The target was the probable enoyl-CoA hydratase EchA17.

Target sequence: MTAAAPAAVIERRGAIALITLNRPDVLNAVNSELSMAVGTALQEFNNDPDLRVAVITGAGRAFCAGADLRALAAGERIHAEGHDEWGFAGLVKHFVDKPVIAAVNGFALGGGTEILLACDLAVIAEDTKLGLPEVKRGLAAAAGGLLRLPRQIPLKLALEVALTGEPIDAATAARWGLVNRVAPADQVVEVALELARKIAANAPLAVHASKRVVHRASNFGSDWSDELWEMNADELRTVFRSEDAKEGPRAFAEKRAPRWQGR

Starting nanobody, numbered sequentially: QVQLVESGGGLVQPGGSLRLSCAASGFTFSDYEMNWYRQVPGQGLEWVTSISTSGSTRYADSVKGRFTVSRDNPKSTVSLQMNSLKPEDTGVYYCMAVKGDYPPERHWGQGTQVTVSS

This is the structural model for those sequences.
Amino acid sequence: MTAAAPAAVIERRGAIALITLNRPDVLNAVNSELSMAVGTALQEFNNDPDLRVAVITGAGRAFCAGADLRALAAGERIHAEGHDEWGFAGLVKHFVDKPVIAAVNGFALGGGTEILLACDLAVIAEDTKLGLPEVKRGLAAAAGGLLRLPRQIPLKLALEVALTGEPIDAATAARWGLVNRVAPADQVVEVALELARKIAANAPLAVHASKRVVHRASNFGSDWSDELWEMNADELRTVFRSEDAKEGPRAFAEKRAPRWQGR
Amino acid sequence: QVQLVESGGGLVQPGGSLRLSCAASGFTFSDYEMNWYRQVPGQGLEWVTSISTSGSTRYADSVKGRFTVSRDNPKSTVSLQMNSLKPEDTGVYYCMAVKGDYPPERHWGQGTQVTVSS
């Protein structure tokens, strides 16, 4: 009986927030408590000036088994109370400026795959599969899988995954560019932390703006459009006028490590 | 009728050892990943270890190096060898069988008590 255990836990690893889904007895299935805990953790992470990157992983055997179907069958909501804008798992509609890495340590079909698709980077266990099997149950992937998958892999491959409900293995996911790294299950979190440390070593304003530009570029039809290039200039203006933009070239010329101030 | 029955729990002094066993019936044992969980007093249910259908093992950090999981498919049993036991290992230990699908099929045992006390 889980009397006091939070549905998700946030831990600090230097400048990295490690967020752990913590309903391992139900394979980290998403209910309202988990959605609230994750959404709150992301908000705290994004607002904390000492945290630069988040890593999201699952406790125990699974990353996330998707929506808690027993909660849904009992008439319970699975979104965070008062925060429908955060979407599934407090995450899939919850944009933060700071990078978020999925450390997919185990089972991740359905909503677990949708959480991965909402993260900026992904590391996956070599024995884990991804997929959107909802069609096999008369349902559909409603937490962004149908929206994000065709943006991240070629259309016919996205349709095959979504329409057949058949999973793909970790090697295939890496080959298609859906994940950045594949690792043994017991090393997934450490590999994700290594990626996070590389990002955290960089100038935070530049990282945030780069994330926004990369994501927003898909809102435009042509990479030659004036509107896209105006968006690019607007997003990067603060970066080029920052103190960190002066520090970077100075540190390079002086052959020393830069000291980022985030301003 | 699916059944998982744990055995081998008991009282042991710190530093001691116990071997838990879980006997399964009512399903094709070799198709399932087998897991051990524990309910520690005052805490939630904690995953301890798993052993895949192919025999690959995973362990929680708190038990790595001290616990060893194994399975015997012909006998439909999974075992947990617990060495160098600590008071914080005290709890009810459950085996759990899972077959990865959507949603994952899960079966739980009734648990066996492990008490580590001087």
């Amino acid at each position: 009986m889980t009397a006091a255990a939070p549905a998700a836990v946030i831990e600090r690893r230097g400048a990295i927030a490690l967020i752990t889904l913590n309903r391992p007895d139900v394979l980290n299935a998403v209910n309202s408590e988990l959605s609230m805990a994750v959404g709150t953790a992301l908000q705290e992470f994004n607002n904390d000036p000492d945290l630069r990157v988040a890593v999201i992983t699952g406790a125990g055997r699974a990353f996330c088994a998707g929506a808690d179907l027993r909660a849904l069958a009992a008439g319970e909501r699975i979104h965070a109370e008062g925060h429908d804008e955060w979407g599934f798992a407090g995450l899939v509609k919850h944009f933060v400026d700071k990078p978020v890495i999925a450390a997919v340590n185990g089972f991740a079909l359905g909503g677990g795959t949708e959480i991965l698709l909402a993260c900026d980077l992904a590391v996956i266990a070599e024995d884990t599969k991804l997929g959107l099997p909802e069609v096999k149950r008369g349902l559909a992937a409603a937490a962004g899988g149908l929206l994000r998958l065709p943006r991240q892999i070629p259309l016919k491959l996205a349709l095959e995954v979504a329409l057949t409900g058949e999973p793909i293995d970790a090697a295939t996911a890496a080959r298609w560019g859906l994940v950045n790294r594949v690792a043994p299950a017991d090393q997934v979190v450490e590999v994700a932390l290594e990626l996070a440390r590389k990002i955290a070593a960089n100038a935070p304003l530049a990282v945030h703006a780069s994330k926004r530009v990369v994501h927003r570029a898909s809102n435009f039809g042509s990479d030659w459009s004036d509107e896209l290039w105006e968006m690019n200039a607007d997003e990067l203006r603060t970066v080029f006028r920052s103190e960190d933009a002066k520090e970077g070239p100075r540190a390079f010329a002086e052959k020393r490590a830069p000291r980022w101030q985030g301003r | 009728q699916v059944q998982l029955v744990e055995s081998g729990g008991g009282l042991v002094q710190p530093g001691g050892s116990l071997r838990l066993s879980c006997a399964a019936s009512g399903f094709t044992f070799s198709d399932y990943e087998m897991n051990w969980y524990r309910q520690v007093p005052g805490q939630g249910l904690e995953w301890v270890t798993s052993i895949s259908t192919s025999g690959s093992t995973r362990y929680a950090d708190s038990v790595k190096g001290r616990f060893t999981v194994s399975r015997d498919n012909p006998k439909s049993t999974v075992s947990l060898q617990m060495n160098s036991l600590k008071p914080e290992d005290t709890g009810v230990y459950y085996c759990m069988a899972v077959k990865g699908d959507y949603p994952p099929e899960r079966h739980w045992g009734q648990g066996t008590q492990v008490t580590v006390s001087s």

All structures and binding outcomes described here came from computation, and none was measured.

Round 1 tested E33D, which shortened an acidic side chain in the binder's CDR1. The starting design could not be placed reliably on the target, so Glu33 had no assignable partners. Predicted affinity was compromised by the change. The variant also lacked a dependable pose, leaving no contacts to explain the decline, and the starting design remained the running best.

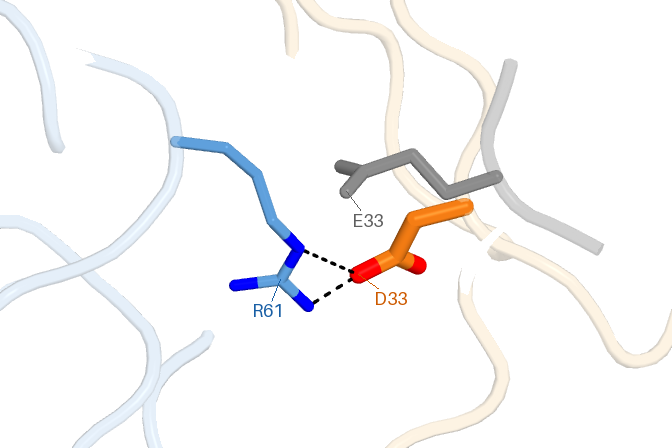
E33D near target Arg61, with the old side chain in gray, the new one in orange and the target in blue. The close-ups each come from a single predicted structure, whose polar contacts are dashed; the description keeps to bonds found in a majority of the models.

Round 2 tested P103K in CDR3, where the contacts of Pro103 were likewise unknown. In the model, this change seemed unfavorable to binding. The position of the binder stayed uncertain, and Lys103 was not kept. Replacing proline with a flexible, charged residue may have loosened the loop, but no structural evidence supported this.

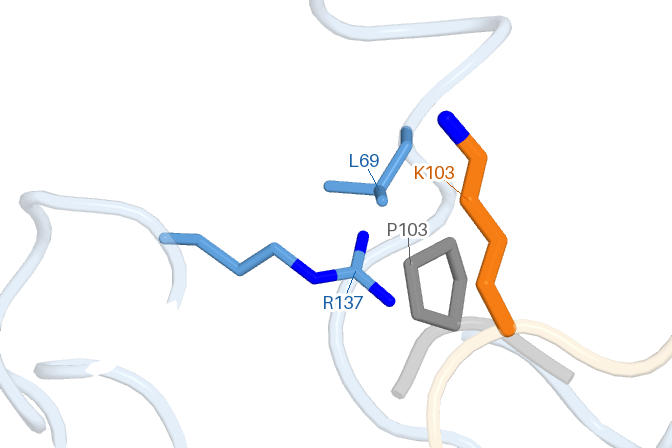
P103K with target Leu69 and Arg137.

Round 3 tested R58K, exchanging one basic residue for another at a CDR2 position that had no established partners. The computed effect on binding was negative. Lysine preserved the charge while giving up the broader hydrogen-bonding capacity of arginine, but without a reliable complex the cause could not be determined. Arg58 was retained.

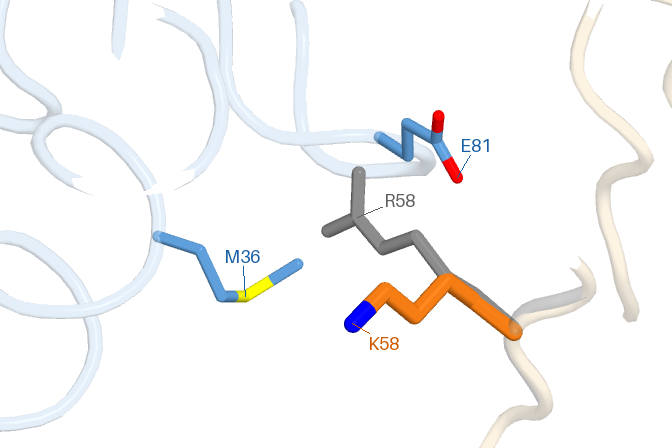
R58K with target Met36 and Glu81, the old binder superimposed on the new pose.

Round 4 tested V98M in CDR3, where Val98 had no defined contacts. According to the prediction, binding would probably be greatly improved by this change. The binder now adopted a credible pose, with Met98 resting against Leu27 and Arg61 in the target's loops. The longer, flexible nonpolar side chain probably reached surface that valine could not, helping to settle the complex. This variant became the running best.

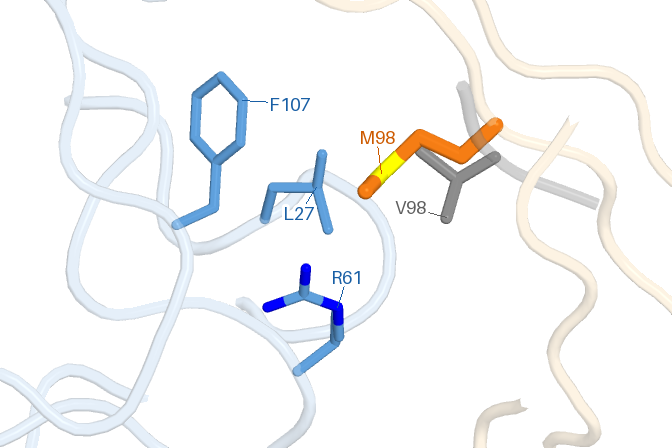
V98M with target Leu27, Arg61 and Phe107.

Round 5 tested R58Y/Y102V. Binder Arg58 had formed a salt bridge with target Asp127, hydrogen-bonded to the backbones of Arg61 and Asn105, and touched Ala185, although it lay close to the like charge of Arg61. In CDR3, Tyr102 had lain against the helical target residues Pro133, Glu134 and Arg137, with a hydrogen bond from its backbone to Arg137. Predicted affinity was severely compromised. No reliable pose remained, and the pair was discarded. Loss of the salt bridge and loss of the broad aromatic surface were both plausible causes, which this round could not separate.

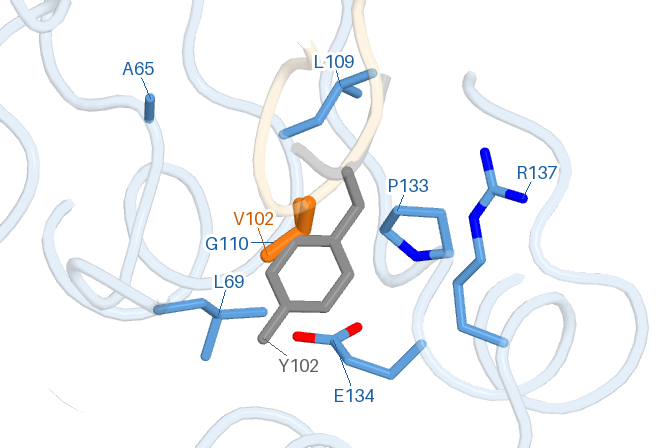
Y102V with surrounding target residues, including Pro133, Glu134 and Arg137.

Round 6 tested P103M/R106K, both in CDR3. Pro103 had touched target Leu69, while Arg106 had lain along Val26 and Leu27 and donated a hydrogen bond to the backbone of Asp25. Placed in the running best, the pair appeared unfavorable to modelled binding. Met103 kept Leu69 and also reached Arg137, whereas Lys106 retained only Leu27. Reduced coverage of that target loop, or greater flexibility without the proline, may have outweighed the added contact. Neither change was carried forward.

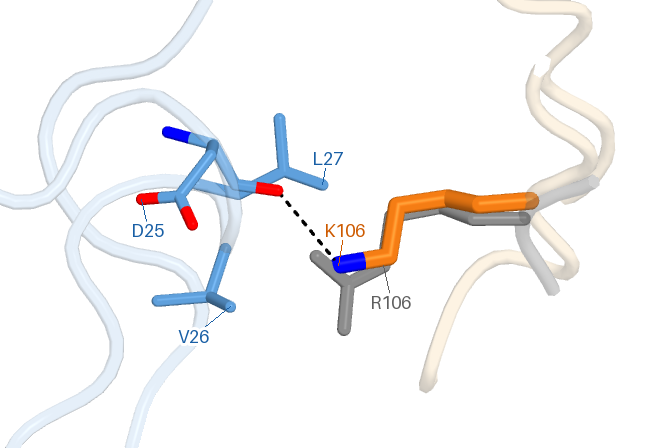
R106K with target Asp25, Val26 and Leu27.

Round 7 tested R106S alone, removing the long side chain that had engaged target Asp25, Val26 and Leu27. The predicted effect on binding was essentially neutral. Ser106 only grazed Leu27. Elsewhere, the hydrogen bond from framework Tyr37 moved from the backbone of target Pro24 to that of Arg61, binder Tyr94 met target Met1, and binder Asp61 approached the like charge of target Asp186. Either arginine had contributed little net benefit or these adjustments offset its loss. The running best was unchanged.

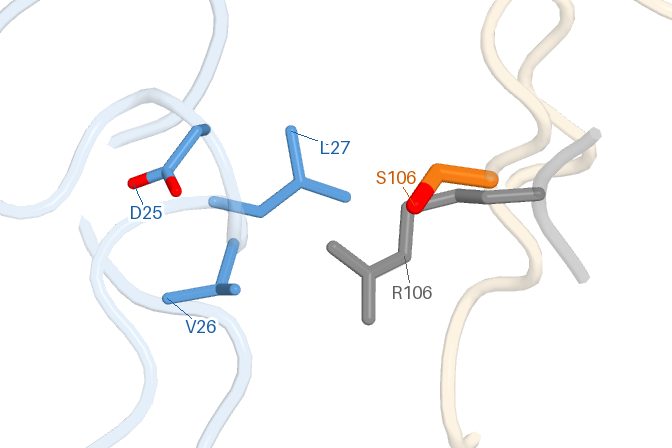
R106S with target Asp25, Val26 and Leu27.

Round 8 tested Y102E/P103V, altering the adjacent residues that had covered target Pro133, Glu134 and Arg137 and touched Leu69. With both changes, binding would probably be much weaker, according to the model. The binder no longer had a dependable position, and the variant was rejected. Glutamate would have replaced an aromatic ring with a negative charge near target Glu134, while valine would have removed proline's backbone constraint. Both variants lacking Tyr102 had lost their pose, suggesting that the ring mattered, although each carried a second change.

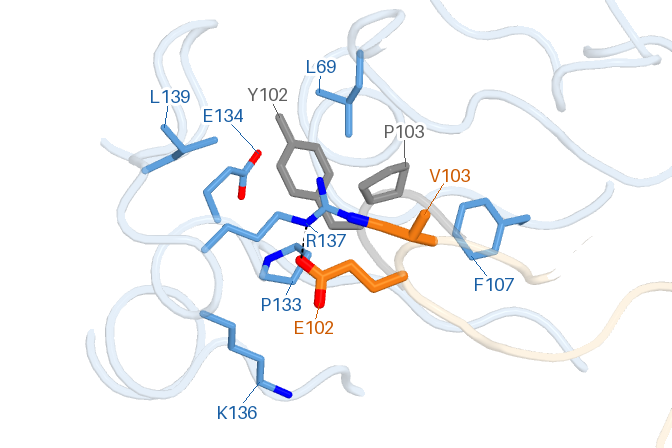
Y102E/P103V with nearby target residues, including Leu69, Pro133, Glu134 and Arg137.

Round 9 tested R106Y, returning to the arginine that had bonded to the target Asp25 backbone and lain over Val26 and Leu27. Predicted affinity was greatly improved. Tyr106 kept both nonpolar contacts without the hydrogen bond. In addition, binder Met98 reached target Phe107, framework Leu45 met target Pro24, and Tyr37 again switched from Pro24 to the Arg61 backbone. That switch had also accompanied serine, so it was unlikely to explain the gain alone. More probably, a flat, uncharged ring suited the Val26 and Leu27 surface better than a flexible cation or a small polar residue. The design with Met98 and Tyr106 became the running best.

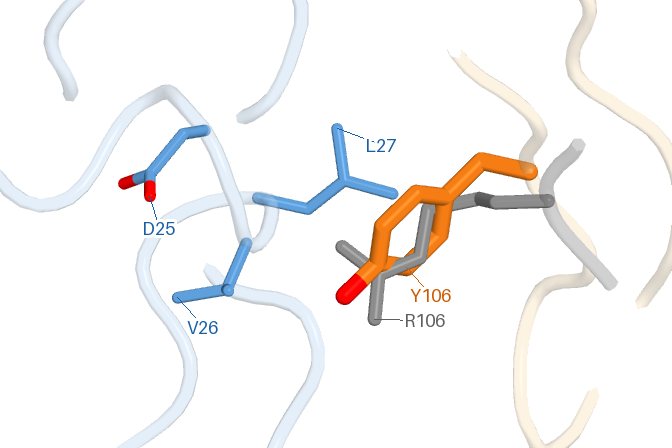
R106Y with target Asp25, Val26 and Leu27.

Round 10 tested R58G/Y106L. Arg58 had paired with target Asp127 and touched Ala185, still close to Arg61, and Tyr106 had covered Val26 and Leu27. In the running best, this combination seemed highly unfavorable to predicted binding. The complex could no longer be modelled reliably, and both changes were dropped. Glycine eliminated the salt bridge, while leucine remained nonpolar but lacked the ring, so either could have been responsible.

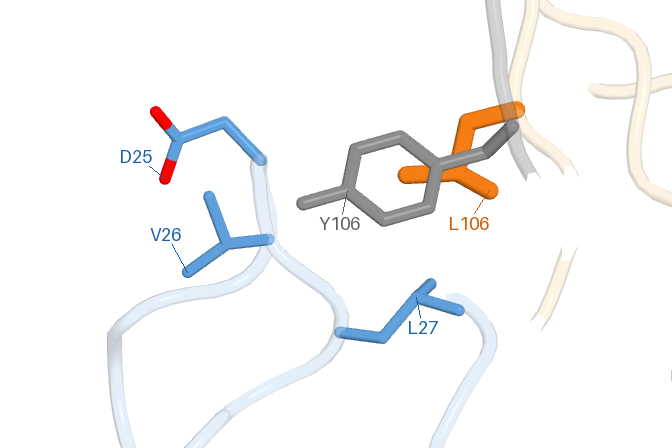
Y106L with target Asp25, Val26 and Leu27.

Round 11 tested M98V, restoring the original residue where methionine had spanned target Leu27 and Phe107. The computed effect on binding was strongly negative. Val98 kept Phe107 but no longer reached Leu27, and binder Leu45 and Pro103 lost their respective contacts with target Pro24 and Arg137. The shorter side chain apparently left this nonpolar patch underfilled, consistent with round 4. Met98 stayed in the running best.

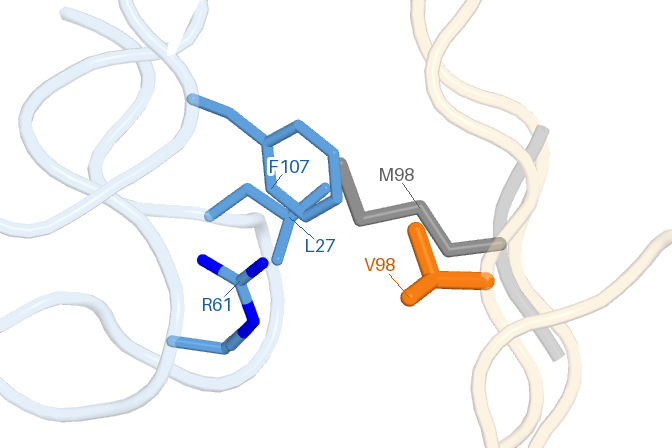
M98V with target Leu27, Arg61 and Phe107.

Round 12 tested R58Y by itself, replacing the arginine that had bridged to target Asp127 and lain near Arg61 and Ala185. The model indicated that binding would probably be compromised. Tyr58 settled against target Pro184, Ala185 and Asp186. Binder Tyr102 gained target Leu109, but Pro103 lost Arg137, and binder Glu33 came close to the like charge of target Asp127. The new packing apparently did not compensate for the lost salt bridge and the unfavorable approach of acidic groups, so Arg58 was kept. The milder decline than in round 5 was compatible with a cost from Y102V there, although the backgrounds differed.

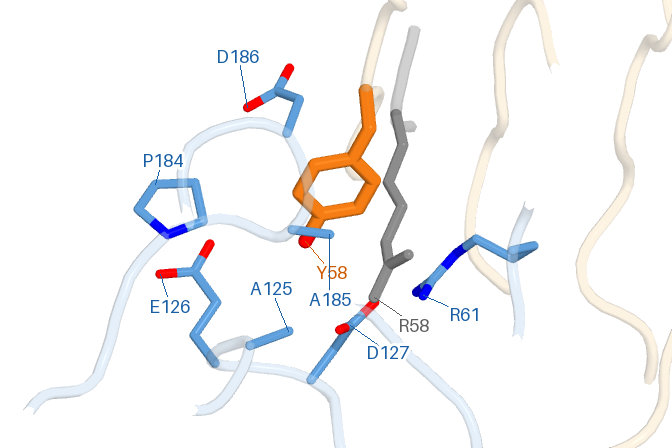
R58Y with nearby target residues, including Arg61, Asp127, Pro184, Ala185 and Asp186.

Round 13 tested E33Y, at a glutamate that had both lain against target Arg61 and formed a salt bridge with it. Predicted affinity was sharply compromised. Tyr33 still touched Arg61 but could not pair with its charge. Binder Leu45 also lost target Pro24, and the salt bridge between framework Lys64 and target Asp186 disappeared. Charge pairing therefore seemed more valuable here than bulk, and Glu33 was retained. The decline with aspartate in round 1 hinted that reach also mattered, though that comparison lacked reliable structures.

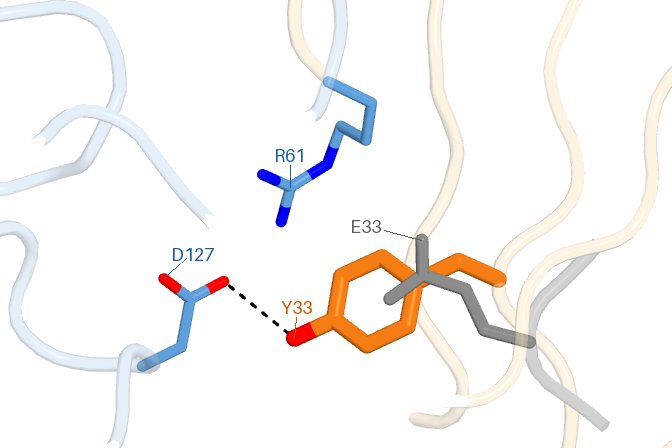
E33Y with target Arg61 and Asp127.

Round 14 tested M98V/P104L. Met98 had contacted target Leu27 and Phe107, and Pro104, also in CDR3, had contacted those residues and Ala65. Placed in the running best, the pair appeared favorable to computed binding. Val98 touched only Phe107, while Leu104 had the same partners as proline. Because M98V alone had been strongly detrimental in the same background, the gain was attributable to P104L, at least alongside valine. The unchanged partners did not explain it, but the larger leucine may have filled the patch more fully and made methionine's reach unnecessary. Leu104 was not tested with Met98. Both changes entered the running best.

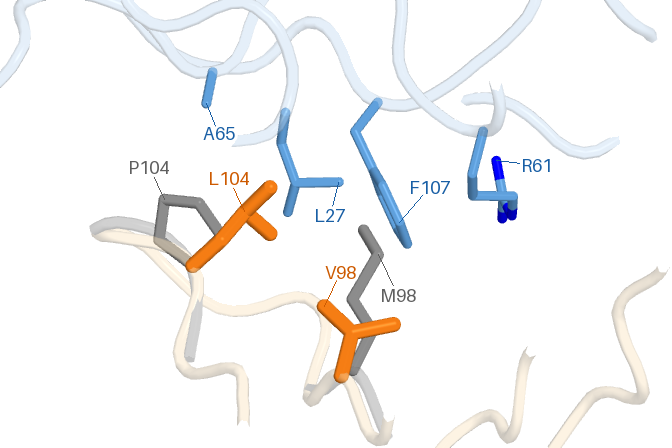
M98V/P104L with target Leu27, Arg61, Ala65 and Phe107.

Round 15 tested L104R, at the leucine nestled among target Leu27, Ala65 and Phe107. The predicted effect on binding was strongly negative. No trustworthy pose was obtained, probably because a long, charged side chain was poorly accommodated among these nonpolar residues. Leu104 was retained.

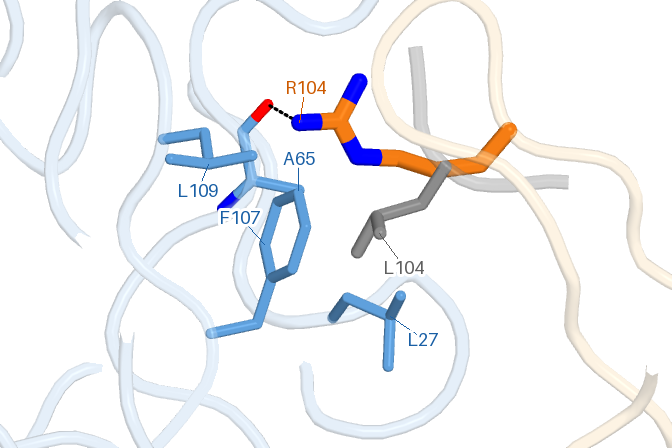
L104R with target Leu27, Ala65, Phe107 and Leu109.

The best design overall came from round 14. It differed from the start only by P104L/R106Y, since position 98 had returned to valine. It had a confidently modelled interface and was predicted to bind far better than the starting nanobody.

Final sequence: QVQLVESGGGLVQPGGSLRLSCAASGFTFSDYEMNWYRQVPGQGLEWVTSISTSGSTRYADSVKGRFTVSRDNPKSTVSLQMNSLKPEDTGVYYCMAVKGDYPLEYHWGQGTQVTVSS

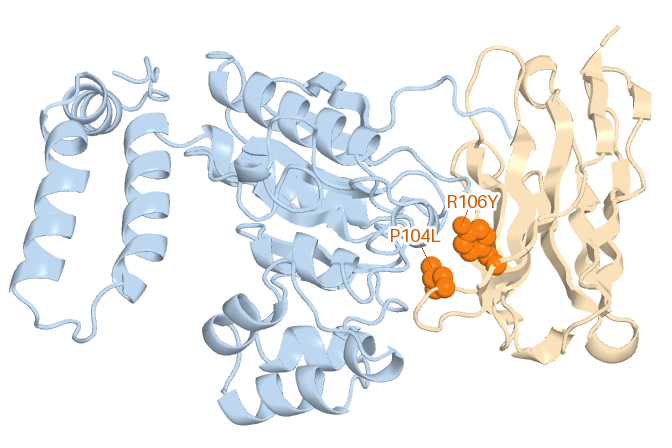
The final complex, with the target in pale blue, the binder in pale orange and side chains differing from the start as orange spheres.

Overall, the predictions favored nonpolar CDR3 side chains against the target's Val26, Leu27, Ala65 and Phe107: tyrosine at binder position 106 and leucine at 104. Position 98 preferred methionine while 104 was proline, but valine served alongside Leu104. Beside this patch, the predictions favored complementary charges, with binder Glu33 facing target Arg61 and binder Arg58 facing target Asp127. Tyr102 and Pro103 covered target Leu69, Pro133, Glu134 and Arg137 and appeared worth keeping, although the evidence came mostly from paired changes. Framework residues Tyr37, Leu45, Trp47, Lys64, Tyr94 and Trp108 completed the modelled interface but were never varied. The changes to avoid, on these predictions, were a charged residue such as arginine at 104, valine at 98 together with proline at 104, and replacement of either Glu33 or Arg58 with an uncharged ring.